Side-chain changes in a minibinder for a mycobacterial glycoside hydrolase

The target is a glycoside hydrolase from Mycobacteriaceae, possibly a single domain of the enzyme: MAAVAVPAATFLVTGASAGASPAVAAAPVPAPPPCCMEVVAPPPPVASAPPALQVVSPELPAGVAPEKGLQKRTILAARAVSTEFPEILTIGGVRSDSMRWHPDGLAIDVMIDNYRSEEAIALGDRVVAYVLENAARFDINHVLWRQTSYGPGRAPRPMSNRGGDTANHFDHVHIATNGGGYPKGSEAYLR

The starting design is a 63-residue helical minibinder: MKEFKPKNKGEFEKEYAAMKQIAKDFGPKKLSKKNIKQAIEFYAMMEDVSFDEVEAYYKKYMA

The predicted pose of the binder on its target:
């Protein structure tokens, strides 16, 4: 009876949950993984795997974005977003525009379906957070979402109203990289 | 922040072509002082250059 009620303590802690504070303040589990990652999900348990000696880093598969005309860092970001957010159905790439970002393959538009809903706003927010957490890996220049400009190492900057939901980036997340040159066809895009 | 230092009017006009197009996106079909100021602001944010420097060159070469 007591053993059953106490076997929650079948671990090291027998019975009494503590005369003294069971843990000095230092007992808390160490801080989460390095700061550049969003602490939304715990890291996988990778304890004693041989240190990458026998493990090949998996390649990112092509995602939903058309890759023709995109530069290498932009392809990396596009594939990573598709892998991380499989619910995203449409990502735009190269297109005409007055500025260089889309025409030169430096930017993608991650389309957010039903973008006025709370769920869609949360999805766009998660995309922004993910991209900024990986900003060094993707070589991010800027991200635009809901009339706000984001960039690595800086505070969000509000944008002027451009007169419409698409122009103000309410229906998509605009992600721009520093490019890194156009692919030659033999690149590996790694997780 | 990048420096915005066109050497002459011709160099500025290349950058200004983008600003003109941005200005048309902000409002009426005609360019206006308000629309061009908004376009300079947008351009400067997107290129990470000083708004004041871009505006100064606009006033020097285009106004």

The site centers on two target loop segments, Asp97 to Met99 and Arg157 to Arg162. Around them lie helical residues, including Arg100 and Trp101, and strand residues, including His142, Leu144 and Ser149. The binder faces them with its first two helices. Below, residues numbered 97 and up are the target's, and lower numbers are the binder's.

All structures and binding outcomes here come from computation, and none has been measured. Each mutant is made from and compared with the template, the best design so far.

What does M45Y do to the starting design? It is predicted to weaken binding sharply. Met45, in the binder's second helix, lies against target Met159. The mutant cannot be placed reliably on the target, so its contacts are unknown, but a rigid, hydroxyl-bearing ring may fit poorly where a flexible methionine sat. The starting design remains the template.

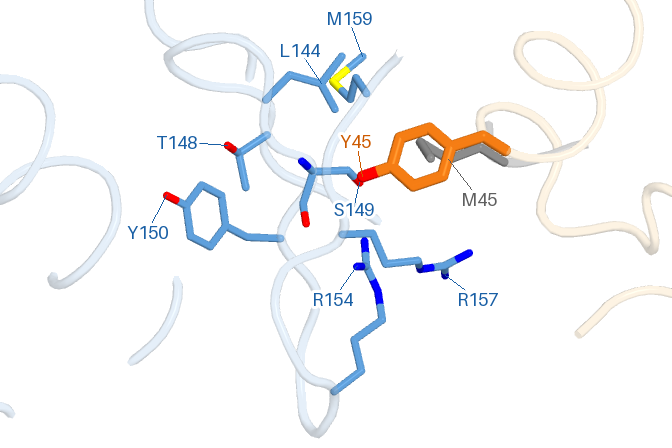
M45Y on the template's pose near target Leu144, Ser149 and Met159, with the old side chain gray, the new one orange and target residues blue. These views use one predicted model apiece and draw its polar contacts as dashes; a bond that most other predictions lack is treated as absent in the text.

How does A18T+Q21A+L31P fare? Predicted binding is improved. In the first helix, Ala18 only grazes target Ser98, whereas Thr18 reaches Met99. Gln21 rests against Ser98, and the shorter Ala21 touches it only lightly. Loop position 31 makes no lasting target contact as leucine or proline, and the unchanged Phe26 loses contact with Asn161. The helix may settle better against the target loop, though no single change can take the credit. All three are carried into the new template.

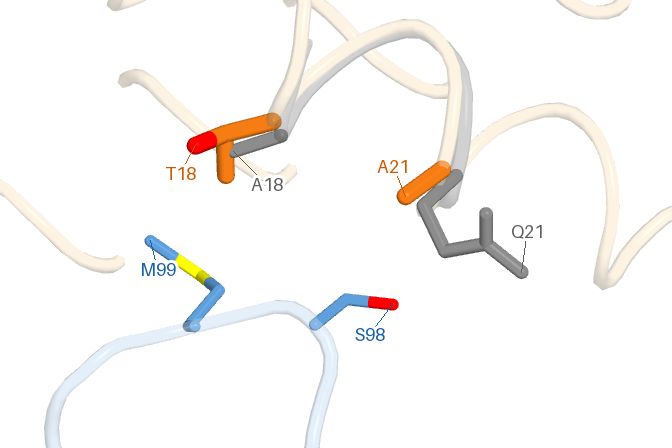
A18T+Q21A beside target Ser98 and Met99.

What follows from F26T? This change is predicted to strengthen binding. Both phenylalanine and threonine at this first-helix position lie against target Arg162, so the contacts do not explain the gain. Perhaps the smaller, polar side chain is easier to accommodate beside a charged residue. The template now carries A18T+Q21A+L31P+F26T.

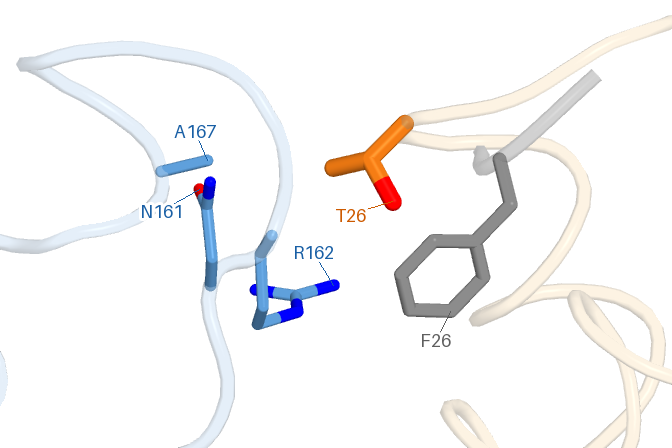
F26T with target Asn161, Arg162 and Ala167.

Does I22L make a difference? Predicted binding is essentially unchanged. Ile22, in the first helix, contacts target Met99. Leucine keeps that contact and adds Ser98, while binder Glu47 gains packing against Arg100. These equally sized hydrophobic side chains seem interchangeable here, and the template keeps isoleucine.

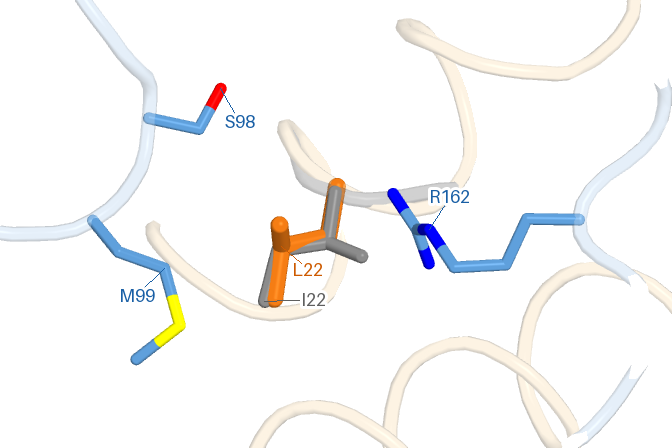
I22L near target Ser98, Met99 and Arg162.

What happens with Y43D? Predicted binding is greatly reduced. Tyr43, in the second helix, is one of several side chains gathered around target Met99. The mutant has no dependable modelled position. Aspartate probably fails to replace the ring's broad surface and puts a charge beside a nonpolar side chain.

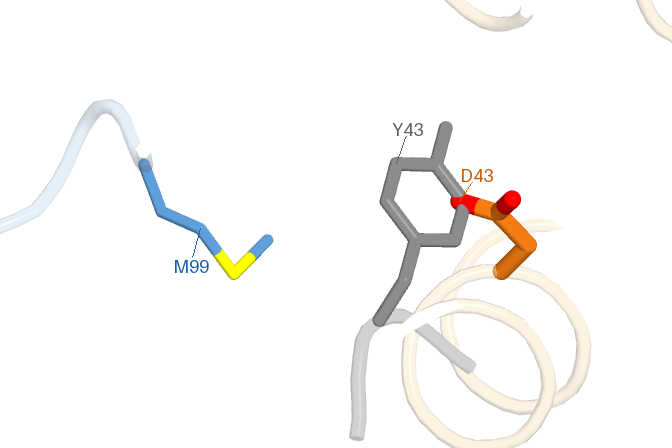
Y43D on the template's pose, next to target Met99.

How does I22L+Q38S+M62I compare with the template? Predicted binding stays about the same. Leu22 again touches target Ser98 as well as Met99. In the second helix, serine gives up Gln38's faint contact with Asn161, and position 62, in the third helix, makes no persistent target contact either way. A conservative swap and two peripheral changes appear to matter little, and none is kept.

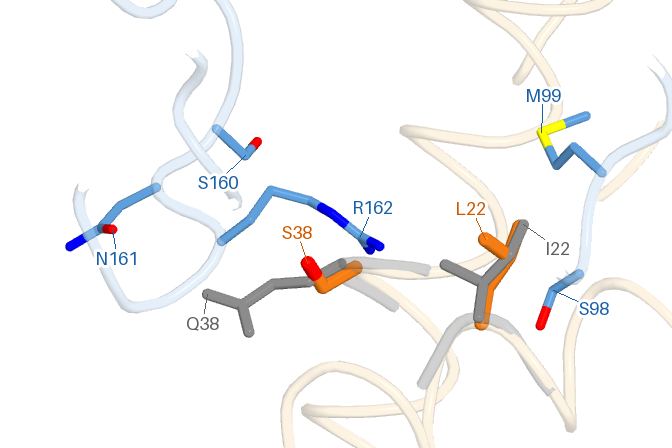
I22L+Q38S with target Ser98, Met99, Asn161 and Arg162.

What is the effect of Y43R? It is predicted to weaken binding severely. Like tyrosine, arginine touches target Met99, and it adds hydrogen bonds to Ser98, including its backbone. However, the binder adopts a different pose, so these are not simple additions to the old interface. Since either charge fares badly here, the position seems to favor an uncharged ring.

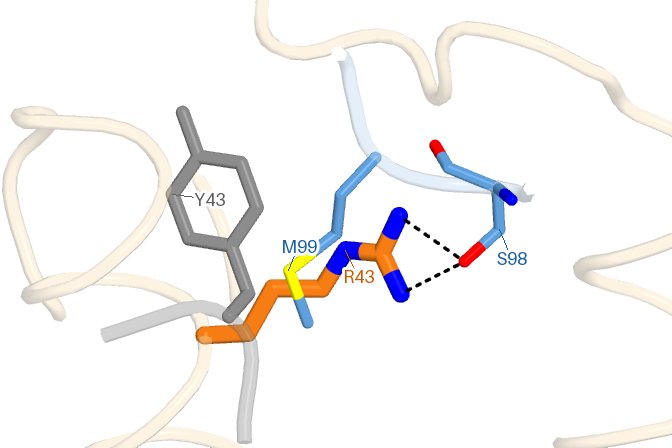
Y43R beside target Ser98 and Met99.

Where does A21T+T26Y+E47V lead? Predicted binding falls steeply. In the template, Ala21's backbone hydrogen-bonds to target Ser98 and Thr26 meets Arg162. Glu47, in the second helix, both contacts Met99 and forms a salt bridge with Arg100. The mutant's placement is too uncertain to read. Valine cannot form that salt bridge, but added bulk at 21 and 26 could also be responsible.

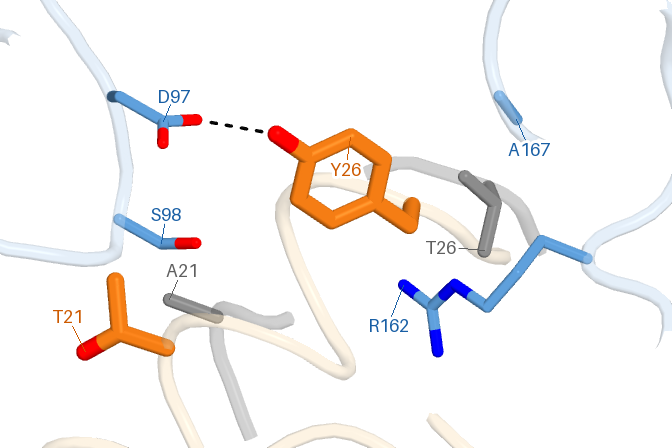
A21T+T26Y near target Asp97, Ser98, Arg162 and Ala167.

What about E47P? A large loss of binding is predicted, and no trustworthy pose emerges. Proline removes the charge that pairs with target Arg100. It also lacks the backbone hydrogen used in helical hydrogen bonding, so the loss could reflect a distorted helix end as well as a missing salt bridge.

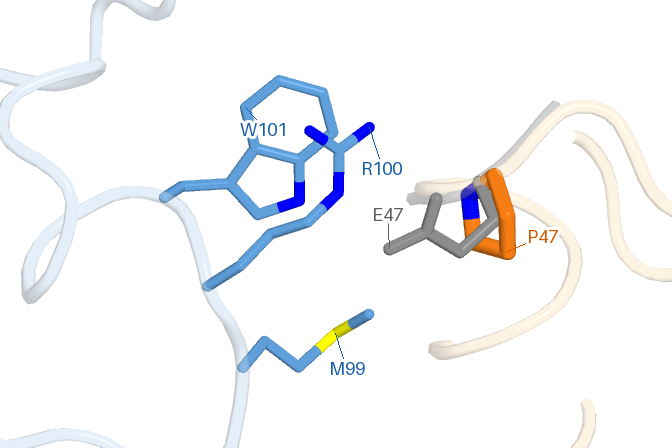
E47P on the template's pose, with target Met99, Arg100 and Trp101.

How does T18A+A21K+T26F perform? Predicted binding is much reduced. Thr18 lightly touches target Ser98 and Met99 in the template, while alanine brushes only Ser98. Lys21 leans on Ser98 in place of Ala21's backbone hydrogen bond, and Phe26 still meets Arg162. Binder Asp25 escapes the like charge of Asp97 and gains a salt bridge with Arg162, yet this does not compensate. The result fits the earlier predicted advantage of Thr26, although all three changes may contribute.

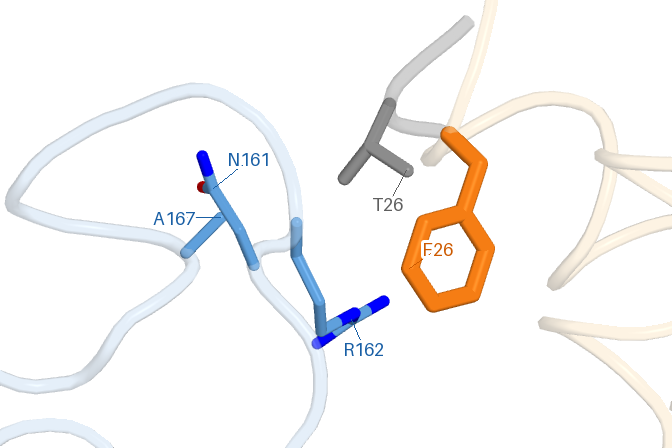
T26F with target Asn161, Arg162 and Ala167.

What comes of I22K+D25Q+D48Y? The mutant is predicted to bind far more weakly, and its pose shifts. Lys22 loses isoleucine's contact with target Met99, and Gln25, also in the first helix, loses aspartate's hydrogen bond to Ser98. In the loop after the second helix, Asp48's salt bridge with Arg157 gives way to tyrosine contacts with Met99 and Arg162. Losing hydrophobic and charged anchors together plausibly dislodges the binder.

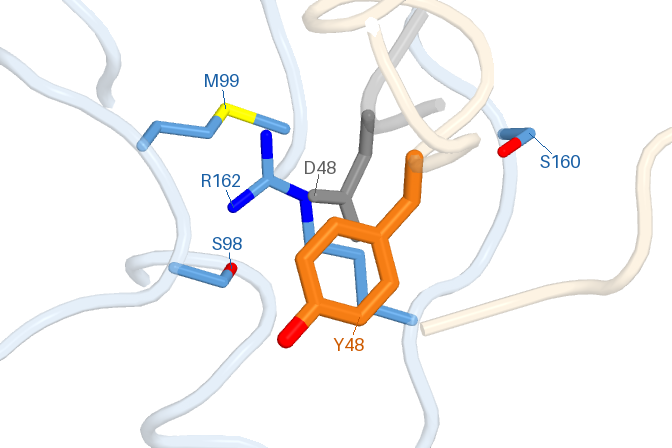
D48Y near target Ser98, Met99, Ser160 and Arg162, with the template laid onto the mutant's pose.

What does A21I+F42M+E47W do? It is predicted to weaken binding greatly. Phe42, in the second helix, normally spans target Met99, Met159 and Arg162. In the mutant's altered pose, Met42 meets Trp101 and His142 instead, Ile21 moves from Ser98 to Arg100, and Trp47 holds no stable contact. The central ring and the Arg100 salt bridge disappear together, so their roles cannot be separated.

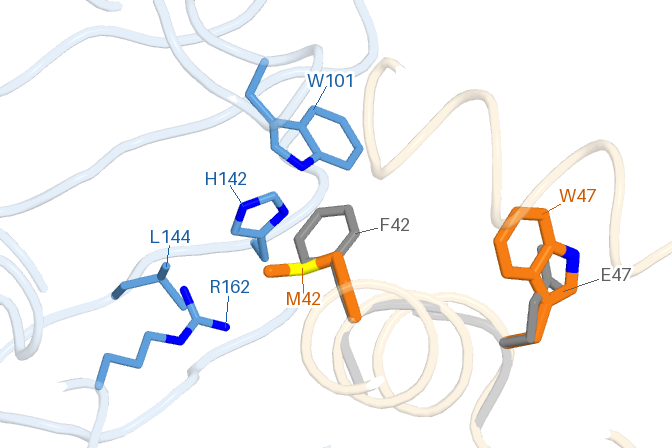
F42M+E47W with target Trp101, His142, Leu144 and Arg162, the template overlaid on the mutant's pose.

How does D25S affect binding? The prediction is about level with the template, which keeps aspartate. Asp25 hydrogen-bonds to target Ser98 but sits near the negatively charged Asp97. Serine just skims Ser98 and Arg162. Relief of the repulsion may offset the lost hydrogen bond.

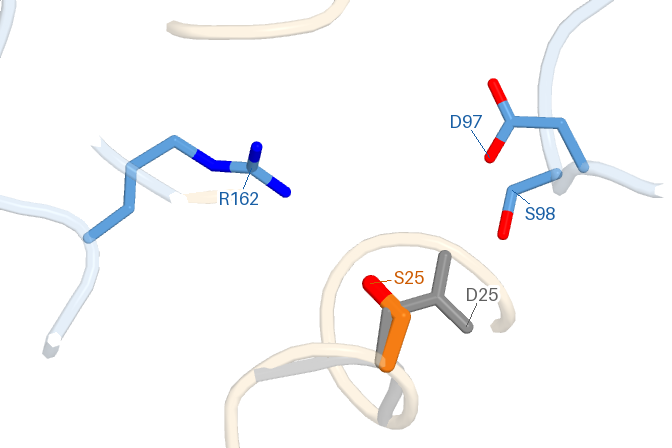
D25S near target Asp97, Ser98 and Arg162.

And D25F? Predicted binding is reduced. Phenylalanine likewise removes both the repulsion and the hydrogen bond, but finds no lasting target contact. Since serine is tolerated, the likely problem is a bulky hydrophobic ring in a polar spot.

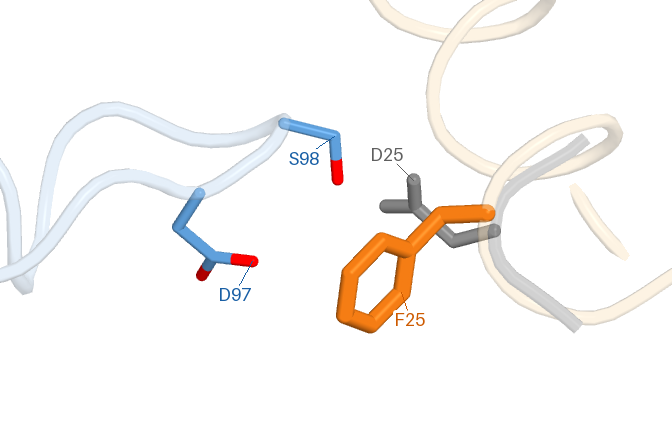
D25F beside target Asp97 and Ser98.

What results from T18N? Predicted binding drops sharply. Asparagine keeps a slight touch on target Ser98 but loses threonine's on Met99, while binder Ala21 gains packing against Ser98. Threonine's methyl group may suit Met99 better than an amide does, but such small contact differences hardly explain so large an effect.

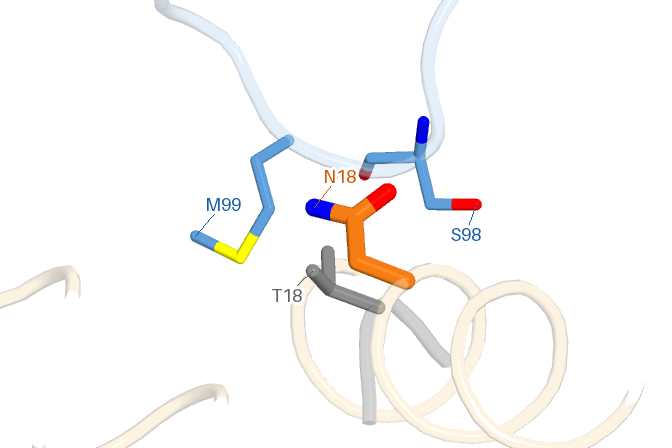
T18N with target Ser98 and Met99.

How does K2R+F42Y+E47D fare? Predicted binding is strongly reduced. Near the binder's N-terminus, Arg2 no longer sits by the like charge of target Arg100 as Lys2 did. Tyr42 keeps all of phenylalanine's partners, and Asp47 keeps the Arg100 salt bridge but loses contact with Met99. The shorter acid or a partly buried tyrosine hydroxyl could be costly; this mutant cannot distinguish them.

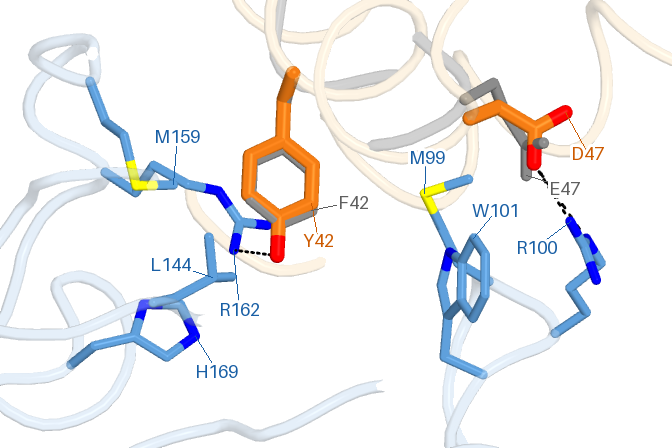
F42Y+E47D among target Met99, Arg100, Met159 and Arg162.

What is the outcome of I22N+T26V+F42Y? It is predicted to weaken binding markedly, and the binder cannot be positioned with confidence. Asn22 puts a polar amide where isoleucine met target Met99, Val26 removes a hydroxyl beside Arg162, and Tyr42 adds one amid the methionines. Both mutants containing F42Y fare badly, but neither isolates it.

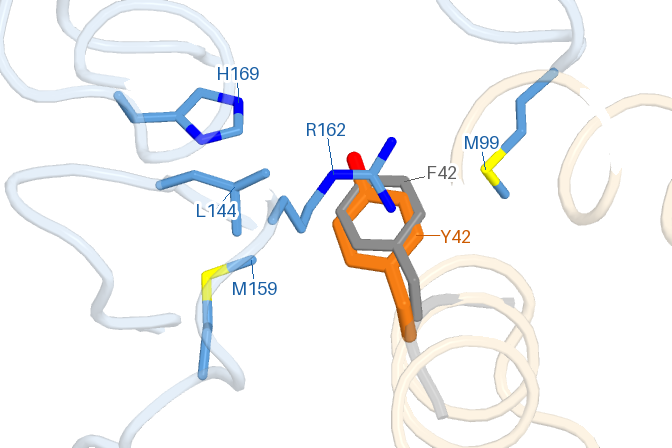
F42Y with target Met99, Leu144, Met159 and Arg162.

The best design overall carries A18T+Q21A+F26T+L31P. Its modelled interface is confident, and it is predicted to bind far better than the starting design: MKEFKPKNKGEFEKEYATMKAIAKDTGPKKPSKKNIKQAIEFYAMMEDVSFDEVEAYYKKYMA

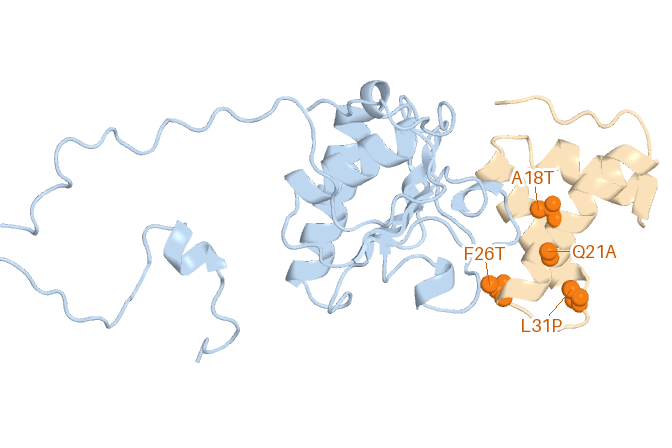
The final complex, with the target pale blue, the binder pale orange and side chains that differ from the start as orange spheres.

For this target, the predictions favor a hydrophobic cluster around Met99 and Met159. The binder supplies isoleucine or leucine at 22, Phe42, Tyr43, and methionines at 45 and 46, the latter also reaching target His142 and Leu144. At the rim, Glu47 and Asp48 pair with target Arg100 and Arg157, and Glu41 hydrogen-bonds to Ser160. Positions 41 and 46 are never varied, so their roles rest on modelled contacts alone.

Along the first helix, the predictions favor compact side chains: threonine at 18 and 26, aspartate or serine at 25, and alanine at 21, though that position only ever changes alongside others. They argue against charge at 43, tyrosine at 45, phenylalanine at 25 or 26, asparagine at 18 and proline at 47. They also discourage trading the Met99 cluster or the rim salt bridges for new contacts in a shifted pose.